Tuning a minibinder against a Rhodobacterales glyoxalase-family protein

A glutamate, carrying its negative charge in a loop beside leucine and valine, is the most distinctive residue of this site, where tyrosines and methionines make up much of the remaining surface. The target is a glyoxalase/bleomycin resistance/extradiol dioxygenase family protein from Rhodobacterales, and the binder has 65 residues.

Target sequence: MAIYLYFDGEARAALEYYARIFQTPIEQLLTYGEMPEPPEQPSLHRRIMHGRISLPGQDIMVADSLEPGVLPDLSGFAIELEFDNLDQARRTHAALARDGEDTSGFGETFWGRGFGTCRDPFGVPWMINCD

Starting binder: LLEVDPDSDLYQKIIAQVRRIIPNADHPLPGVYRVEGEDYLVVPVPKYDEDGNRYYVYPIYLLPQ

The predicted pose of the binder on its target:
Amino acid sequence: MAIYLYFDGEARAALEYYARIFQTPIEQLLTYGEMPEPPEQPSLHRRIMHGRISLPGQDIMVADSLEPGVLPDLSGFAIELEFDNLDQARRTHAALARDGEDTSGFGETFWGRGFGTCRDPFGVPWMINCD
Amino acid sequence: LLEVDPDSDLYQKIIAQVRRIIPNADHPLPGVYRVEGEDYLVVPVPKYDEDGNRYYVYPIYLLPQ
């Protein structure tokens, strides 16, 4: 089992963004138009049925809803990433926050060398930690 | 994409994996399941009855390597 994020049409853009931020290839990218029985509405064919990227220690999977305008709730959770390298952790937090929202700043804590939270440009919440 | 036959033994193996999480499940959960070295995708597809009430079907597809 892995983290599976649902979007309202932005899943491809989000996955391409994560591939750039984390410098790792998109492993799988399938559209609803590629199904043996695609949805009847042509406007749904470009929507992502399944996308996958492998981050250190965590696979992220994405899809678009088949119901436009019904957005998933992106609150009440966060994707937590653990880093061994402090400079990499700081840069990753800054990159995710740059076009989104820095929600805590990034800095030393009583439990570790660096921690920060942010919400990325697609509304996905992150926790970045380096002990 | 190759769809898993709902009447197949393979379908029942995938359901068995779901039941490790939700013991009384009568359909698979959306996500990816590994069975016998292959990855299977469960897709939640909305359907609407004649009264406009929404329900879901959950087709299962073999993912390419």
């Amino acid at each position: 089992m892995a983290i599976y994020l649902y979007f309202d049409g932005e899943a491809r853009a989000a996955l391409e963004y994560y591939a750039r931020i984390f410098q790792t290839p998109i492993e799988q990218l399938l559209t609803y138009g590629e199904m043996p029985e695609p949805p009847e509405q042509p406007s749904l064919h470009r929507r992502i049925m399944h996308g996958r990227i492998s981050l250190p220690g965590q696979d992220i999977m994405v899809a678009d809803s088949l119901e436009p305008g019904v957005l998933p709730d992106l609150s009440g959770f966060a994707i937590e990433l653990e880093f061994d390298n402090l400079d990499q952790a700081r840069r990753t937090h800054a990159a995710l926050a740059r076009d989104g929202e820095d929600t805590s700043g990034f800095g030393e804590t009583f439990w570790g060398r660096g921690f920060g939270t942010c919400r990325d440009p697609f509304g996905v919440p992150w926790m970045i930690n380096c002990d | 994409l190759l769809e898993v036959d709902p009447d197949s033994d393979l379908y029942q193996k995938i359901i068995a994996q779901v039941r490790r999480i939700i013991p009384n499940a009568d359909h698979p959960l959306p996500g990816v399941y590994r069975v016998e070295g292959e990855d299977y995708l469960v897709v939640p597809v909305p359907k609407y009855d004649e009264d406009g009430n929404r329900y879901y079907v959950y087709p299962i597809y073999l993912l390419p390597q």

Every structure here, like every gain or loss, is a computational estimate rather than a measurement. Each mutant is made from the working design, the best binder so far, and compared with it. Substitutions are always in the binder.

With Y56D and P64A, the predicted interface is likely worse than the starting one. An aromatic strand residue becomes a short acid, and a loop loses a stiffening proline. Neither binder can be placed reliably on the target, so contacts offer no explanation.

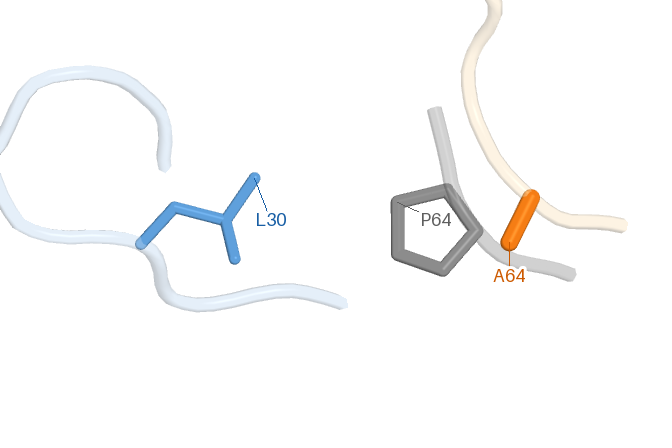
P64A near target L30, with the old side chain in gray, the new one in orange and target residues in blue. Here and below, any dashes link polar atoms that lie close in one sampled model; the text counts only contacts that most of the models share.

Under L1D and L41R, predicted affinity goes down. Both replace a leucine with a charge, one at the N terminus and one in a strand. Losing hydrophobic surface may be the cost, but the binding mode remains uncertain.

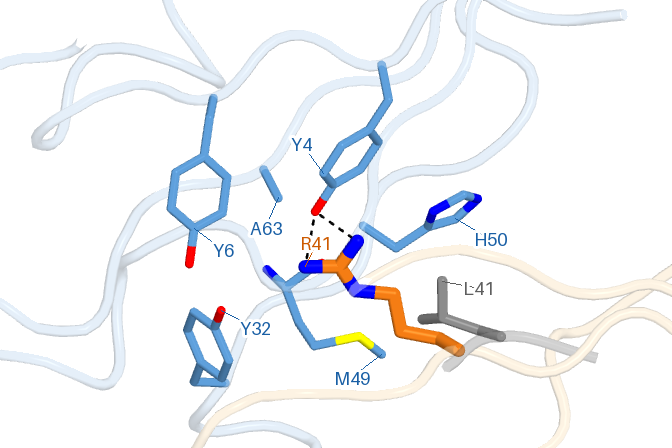
L41R with target Y4, Y6, Y32, M49, H50 and A63.

Carrying V45I, Y61I and L63M, the modelled complex appears less stable. All three positions stay hydrophobic but change shape, and position 61 loses its ring and hydroxyl. There is still no dependable geometry to interpret, and the starting binder remains the working design.

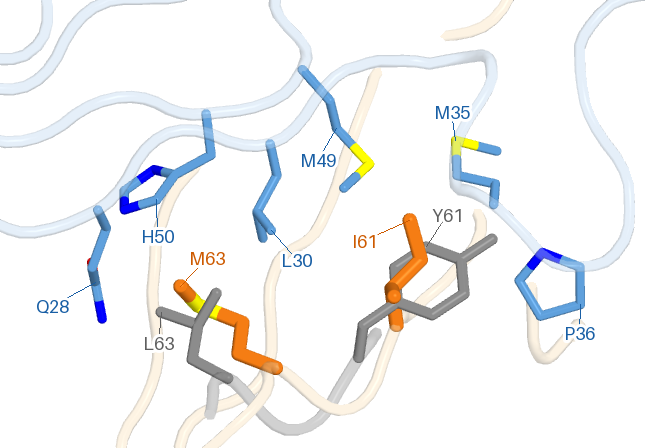
L63M and Y61I with target Q28, L30, M35, P36, M49 and H50.

With V32A and R54M, the predicted interface is likely better. The binder now takes a definite position. Its A32, in the first strand, makes a backbone hydrogen bond to target Y4 and rests against target H50, while its M54 only grazes target E67. A backbone bond does not require alanine, and neither substitution can be credited alone. Both enter the working design.

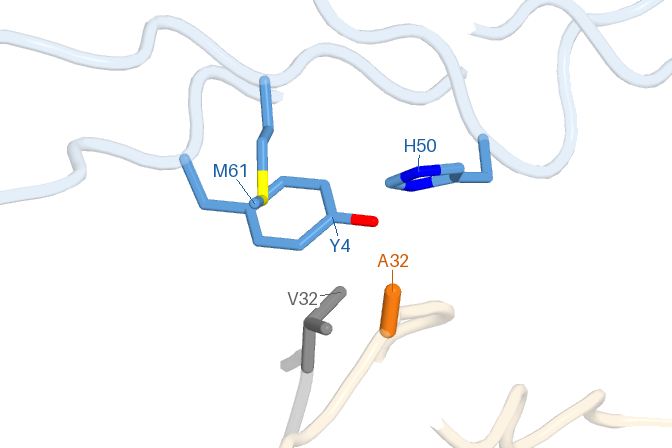
V32A with target Y4, H50 and M61.

Under H27R and P44Q, predicted affinity falls. Binder H27 has no consistent partner beforehand, but the loop residue P44 lies against target Y32 and L66. The mutant no longer docks convincingly, perhaps because a flexible, polar glutamine replaces that compact ring, though the arginine could also be responsible.

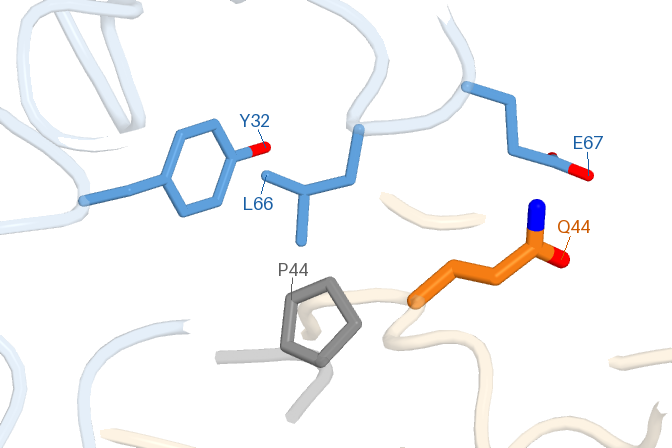
P44Q with target Y32, L66 and E67.

Carrying G31N and M54R, the modelled complex appears more stable. In the first strand, glycine only brushes target Y4 and M49, whereas asparagine has a side chain to lay against Y4. The restored R54 forms a salt bridge with target E67, which neutral methionine cannot do. Binder H27 also gains a hydrogen bond to that glutamate and contact with target V70. Binder V45 takes over from P44 against target L66, and contacts with target E37 disappear. Either substitution may drive the gain, and both are kept.

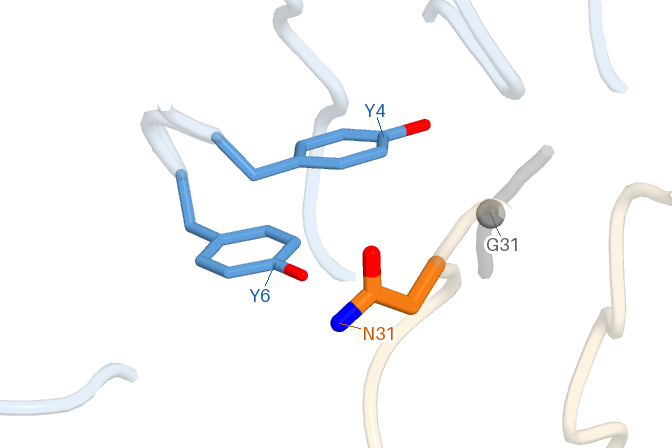
G31N with target Y4 and Y6.

With A32G and L41A, the predicted interface is likely far worse. Binder position 32 loses target M61, and position 41 keeps target M49 but loses H50. The binder shifts, making some new contacts but pulling its H27 from target E67 and V70, and its L29 from target Y6. Trimming both strand residues probably leaves too little bulk to seat the binder.

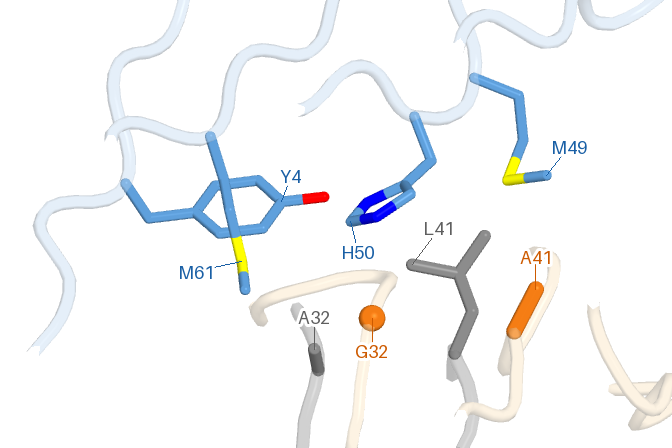
L41A and A32G with target Y4, M49, H50 and M61.

Under P23G, D26E and A32V, predicted affinity goes up. Loop positions 23 and 26 have no lasting contact with the target before or after, and the restored valine meets target M61 as alanine does. Elsewhere, binder P59 reaches target M35, while binder P64 loses its backbone hydrogen bond to target Q28. Valine's preference for strands might help, but the contacts do not clearly explain the gain, and the reverse substitution is part of an earlier improvement. All three are carried forward.

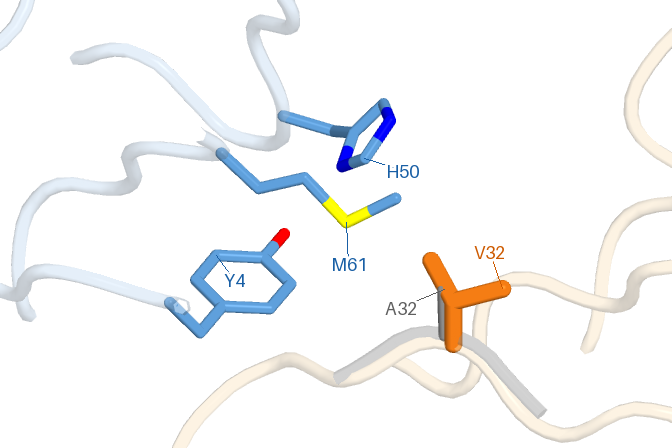
A32V with target Y4, H50 and M61.

Carrying V43I and P64V, the modelled complex appears much less stable. The binder's loop residue V43 sits against target Y32 and M49; isoleucine keeps M49 but trades Y32 for M35. Position 64 only skims target Q28 either way. The fit at 43 may be too snug for an extra carbon, or the binder's tail may need proline's rigidity.

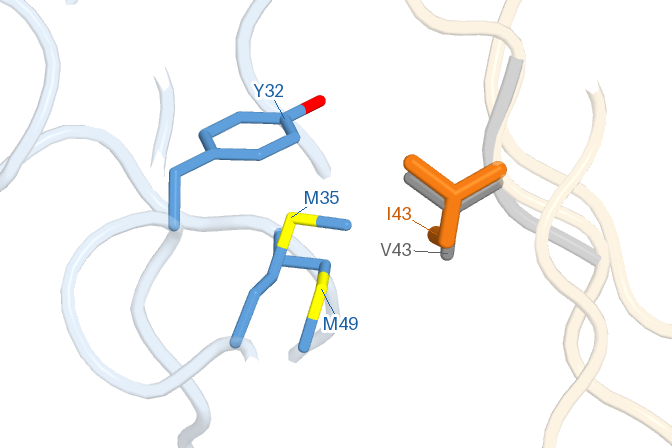
V43I with target Y32, M35 and M49.

With Q12E and V18A, the predicted interface is likely better. Both lie in the binder's helix, and neither old nor new side chains engage the target consistently. Binder P64 recovers its backbone bond to target Q28, and binder P59 eases away from target M35. Any benefit is presumably indirect, perhaps through the binder's fold, since alanine suits helices better than valine. Both join the working design.

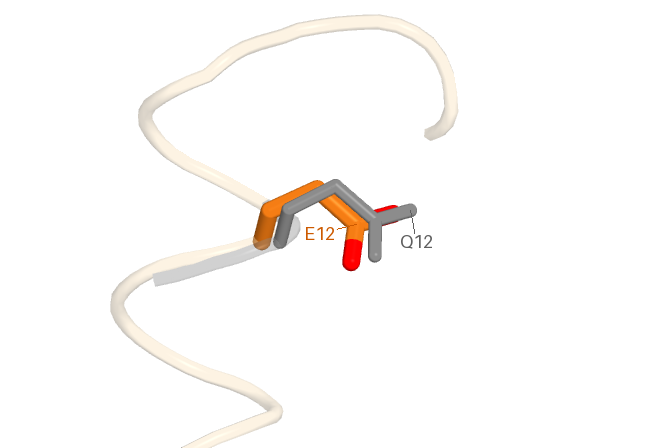
Q12E, with no target residue close enough to be drawn.

Under P30G and R54Y, predicted affinity drops sharply. In the working design, P30 hydrogen-bonds through the backbone to target Y6 and nestles against target A63, while R54 pairs with target E67. The mutant has no reliable placement. Glycine probably loosens the loop, and tyrosine cannot supply the positive charge, but their shares of the loss are unknown.

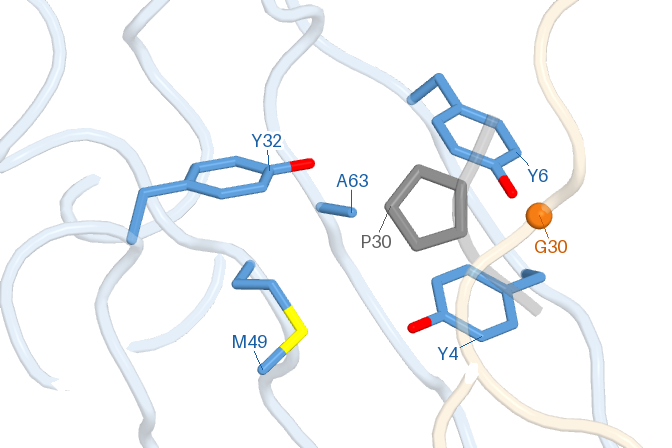
P30G with target Y4, Y6, Y32, M49 and A63.

Carrying L29Q and N31G, the modelled complex appears far less stable. The binder's loop residue L29 fits among target Y6, S65 and L71. Glutamine exchanges that packing for a hydrogen bond to Y6, while glycine at 31 leaves only glancing contact with target Y4 and M49. The binder moves, and its H27 again leaves target E67 and V70. A new hydrogen bond need not repay lost hydrophobic packing.

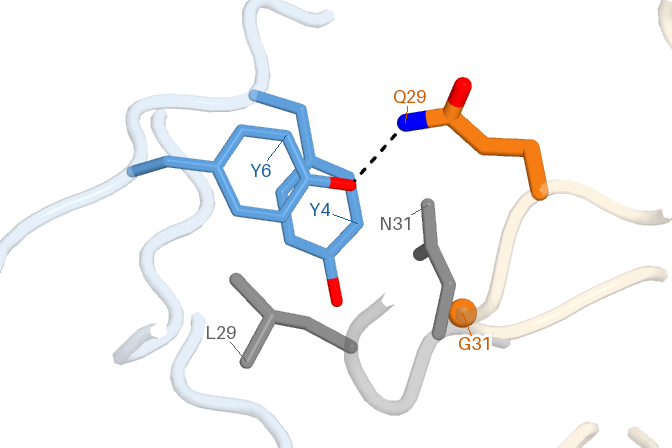
L29Q and N31G with target Y4 and Y6, the old binder laid onto the new pose.

With V43M and P59M, the predicted interface is likely much worse. Methionine at 43 keeps target Y32 and M49 and adds M35, while loop position 59 loses its faint touch on that same M35. Farther away, binder V45 leaves target L66, and the salt bridge from R54 to target E67 breaks. Both larger residues tried at 43 accompany large losses, which suggests crowding, although neither is tested alone.

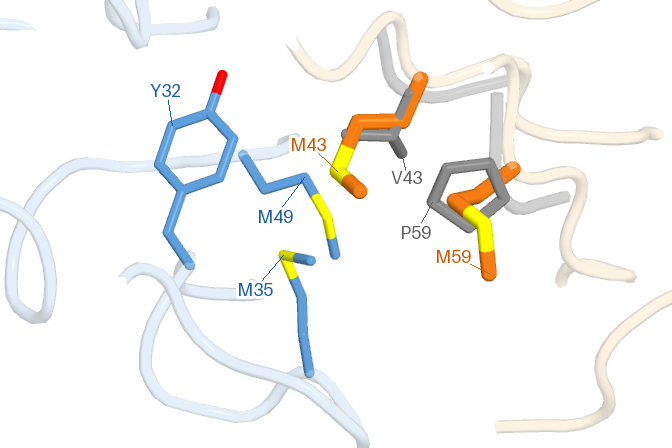
V43M and P59M with target Y32, M35 and M49.

Under L63F and P64A, predicted affinity declines. In the binder's tail, phenylalanine keeps leucine's contact with target H50 and also reaches target Q28, but alanine loses proline's backbone bond to Q28. Proline may hold the tail in shape for that bond, or the bulky ring may displace it.

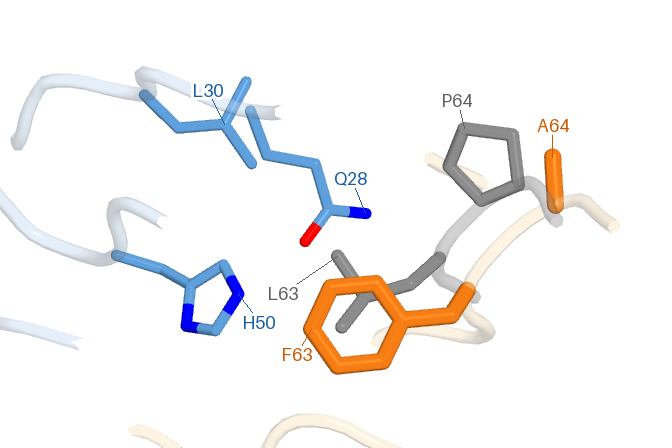
L63F and P64A with target Q28, L30 and H50.

Carrying L29W and L63I, the modelled complex appears less stable. Tryptophan retains target Y6 and S65 and spreads onto F7, D64 and P72, but gives up L71. Isoleucine at 63 still meets target H50. Touching more of the target does not guarantee a better fit, and leucine's shape may be preferable at either position.

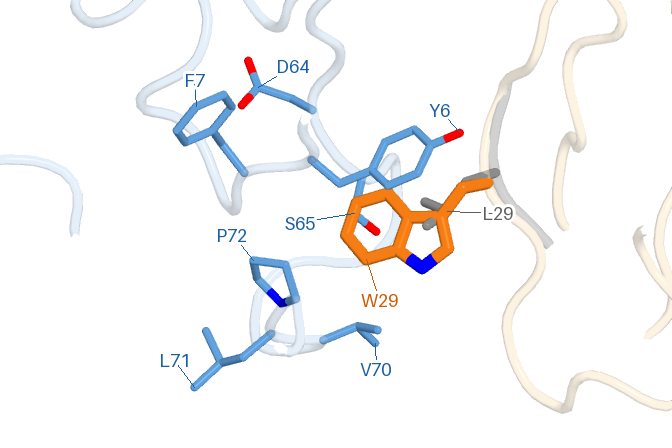
L29W with target Y6, F7, D64, S65, V70, L71 and P72.

With N31P and V32A, the predicted interface is likely far worse. In the working design's first strand, N31 leans on target Y4 and V32 on target M61, but the mutant cannot be positioned with any certainty. Earlier working designs dock with alanine at 32, so proline is the likelier cause: it has no backbone amide hydrogen and tends to distort strands.

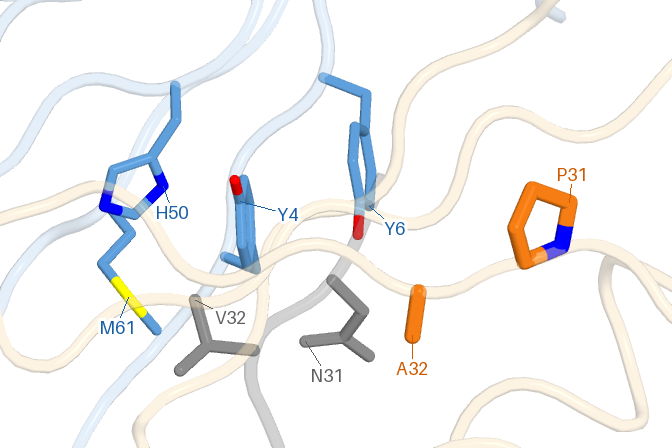
V32A and N31P with target Y4, Y6, H50 and M61, the mutant laid onto the earlier design's pose.

Under L29P and L41I, predicted affinity falls steeply. Proline keeps target Y6 but loses S65 and L71. Isoleucine at 41 preserves contact with target M49 and H50, and binder V43 picks up target M35. Suspicion falls on position 29, where every replacement loses target L71, though altered branching at 41 could matter too.

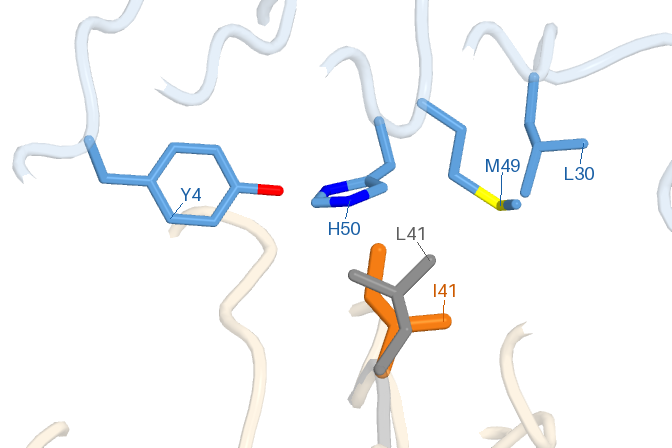
L41I with target Y4, L30, M49 and H50.

The best binder overall is the working design reached with Q12E and V18A. It also carries P23G, D26E and G31N, with V32 and R54 back as they began. It is predicted to be far better than the starting binder, and its interface is modelled with confidence.

Final binder: LLEVDPDSDLYEKIIAQARRIIGNAEHPLPNVYRVEGEDYLVVPVPKYDEDGNRYYVYPIYLLPQ

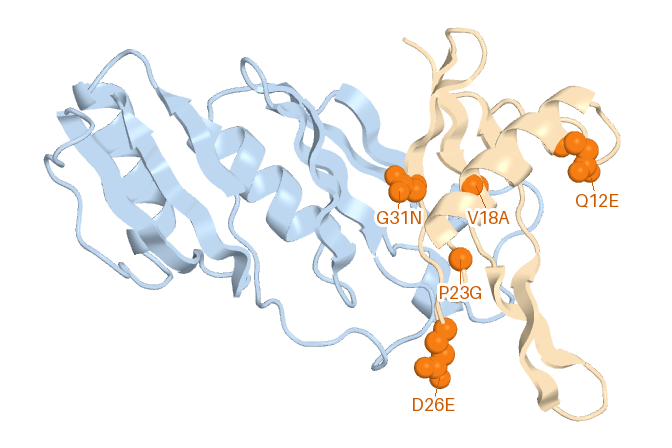
The whole final complex, with the target in pale blue, the binder in pale orange and side chains that differ from the start as orange spheres.

The predictions favor a binder anchored by positions 29 to 32: leucine among target Y6, S65 and L71, proline with a backbone bond to target Y6, asparagine against target Y4, and a small hydrophobic residue against target M61. They favor leucine at 41 on target M49 and H50, and compact valine at 43 on target Y32 and M49. Target E67 is best met by a positive charge at binder position 54, with hydrogen bonds from binder H27 and Y56. Around these, binder V45 and P46 cover target L66, binder Y61 lies on target M35 and P36, and the tail's L63 and P64 hold target H50 and Q28.

Because substitutions always come in groups, the cautions are inferences. The predictions argue against polar, bulky or proline replacements at 29, glycine at 30 to 32, proline at 31, a smaller, charged or differently branched residue at 41, anything larger than valine at 43, and giving up the charge at 54 or the proline at 64.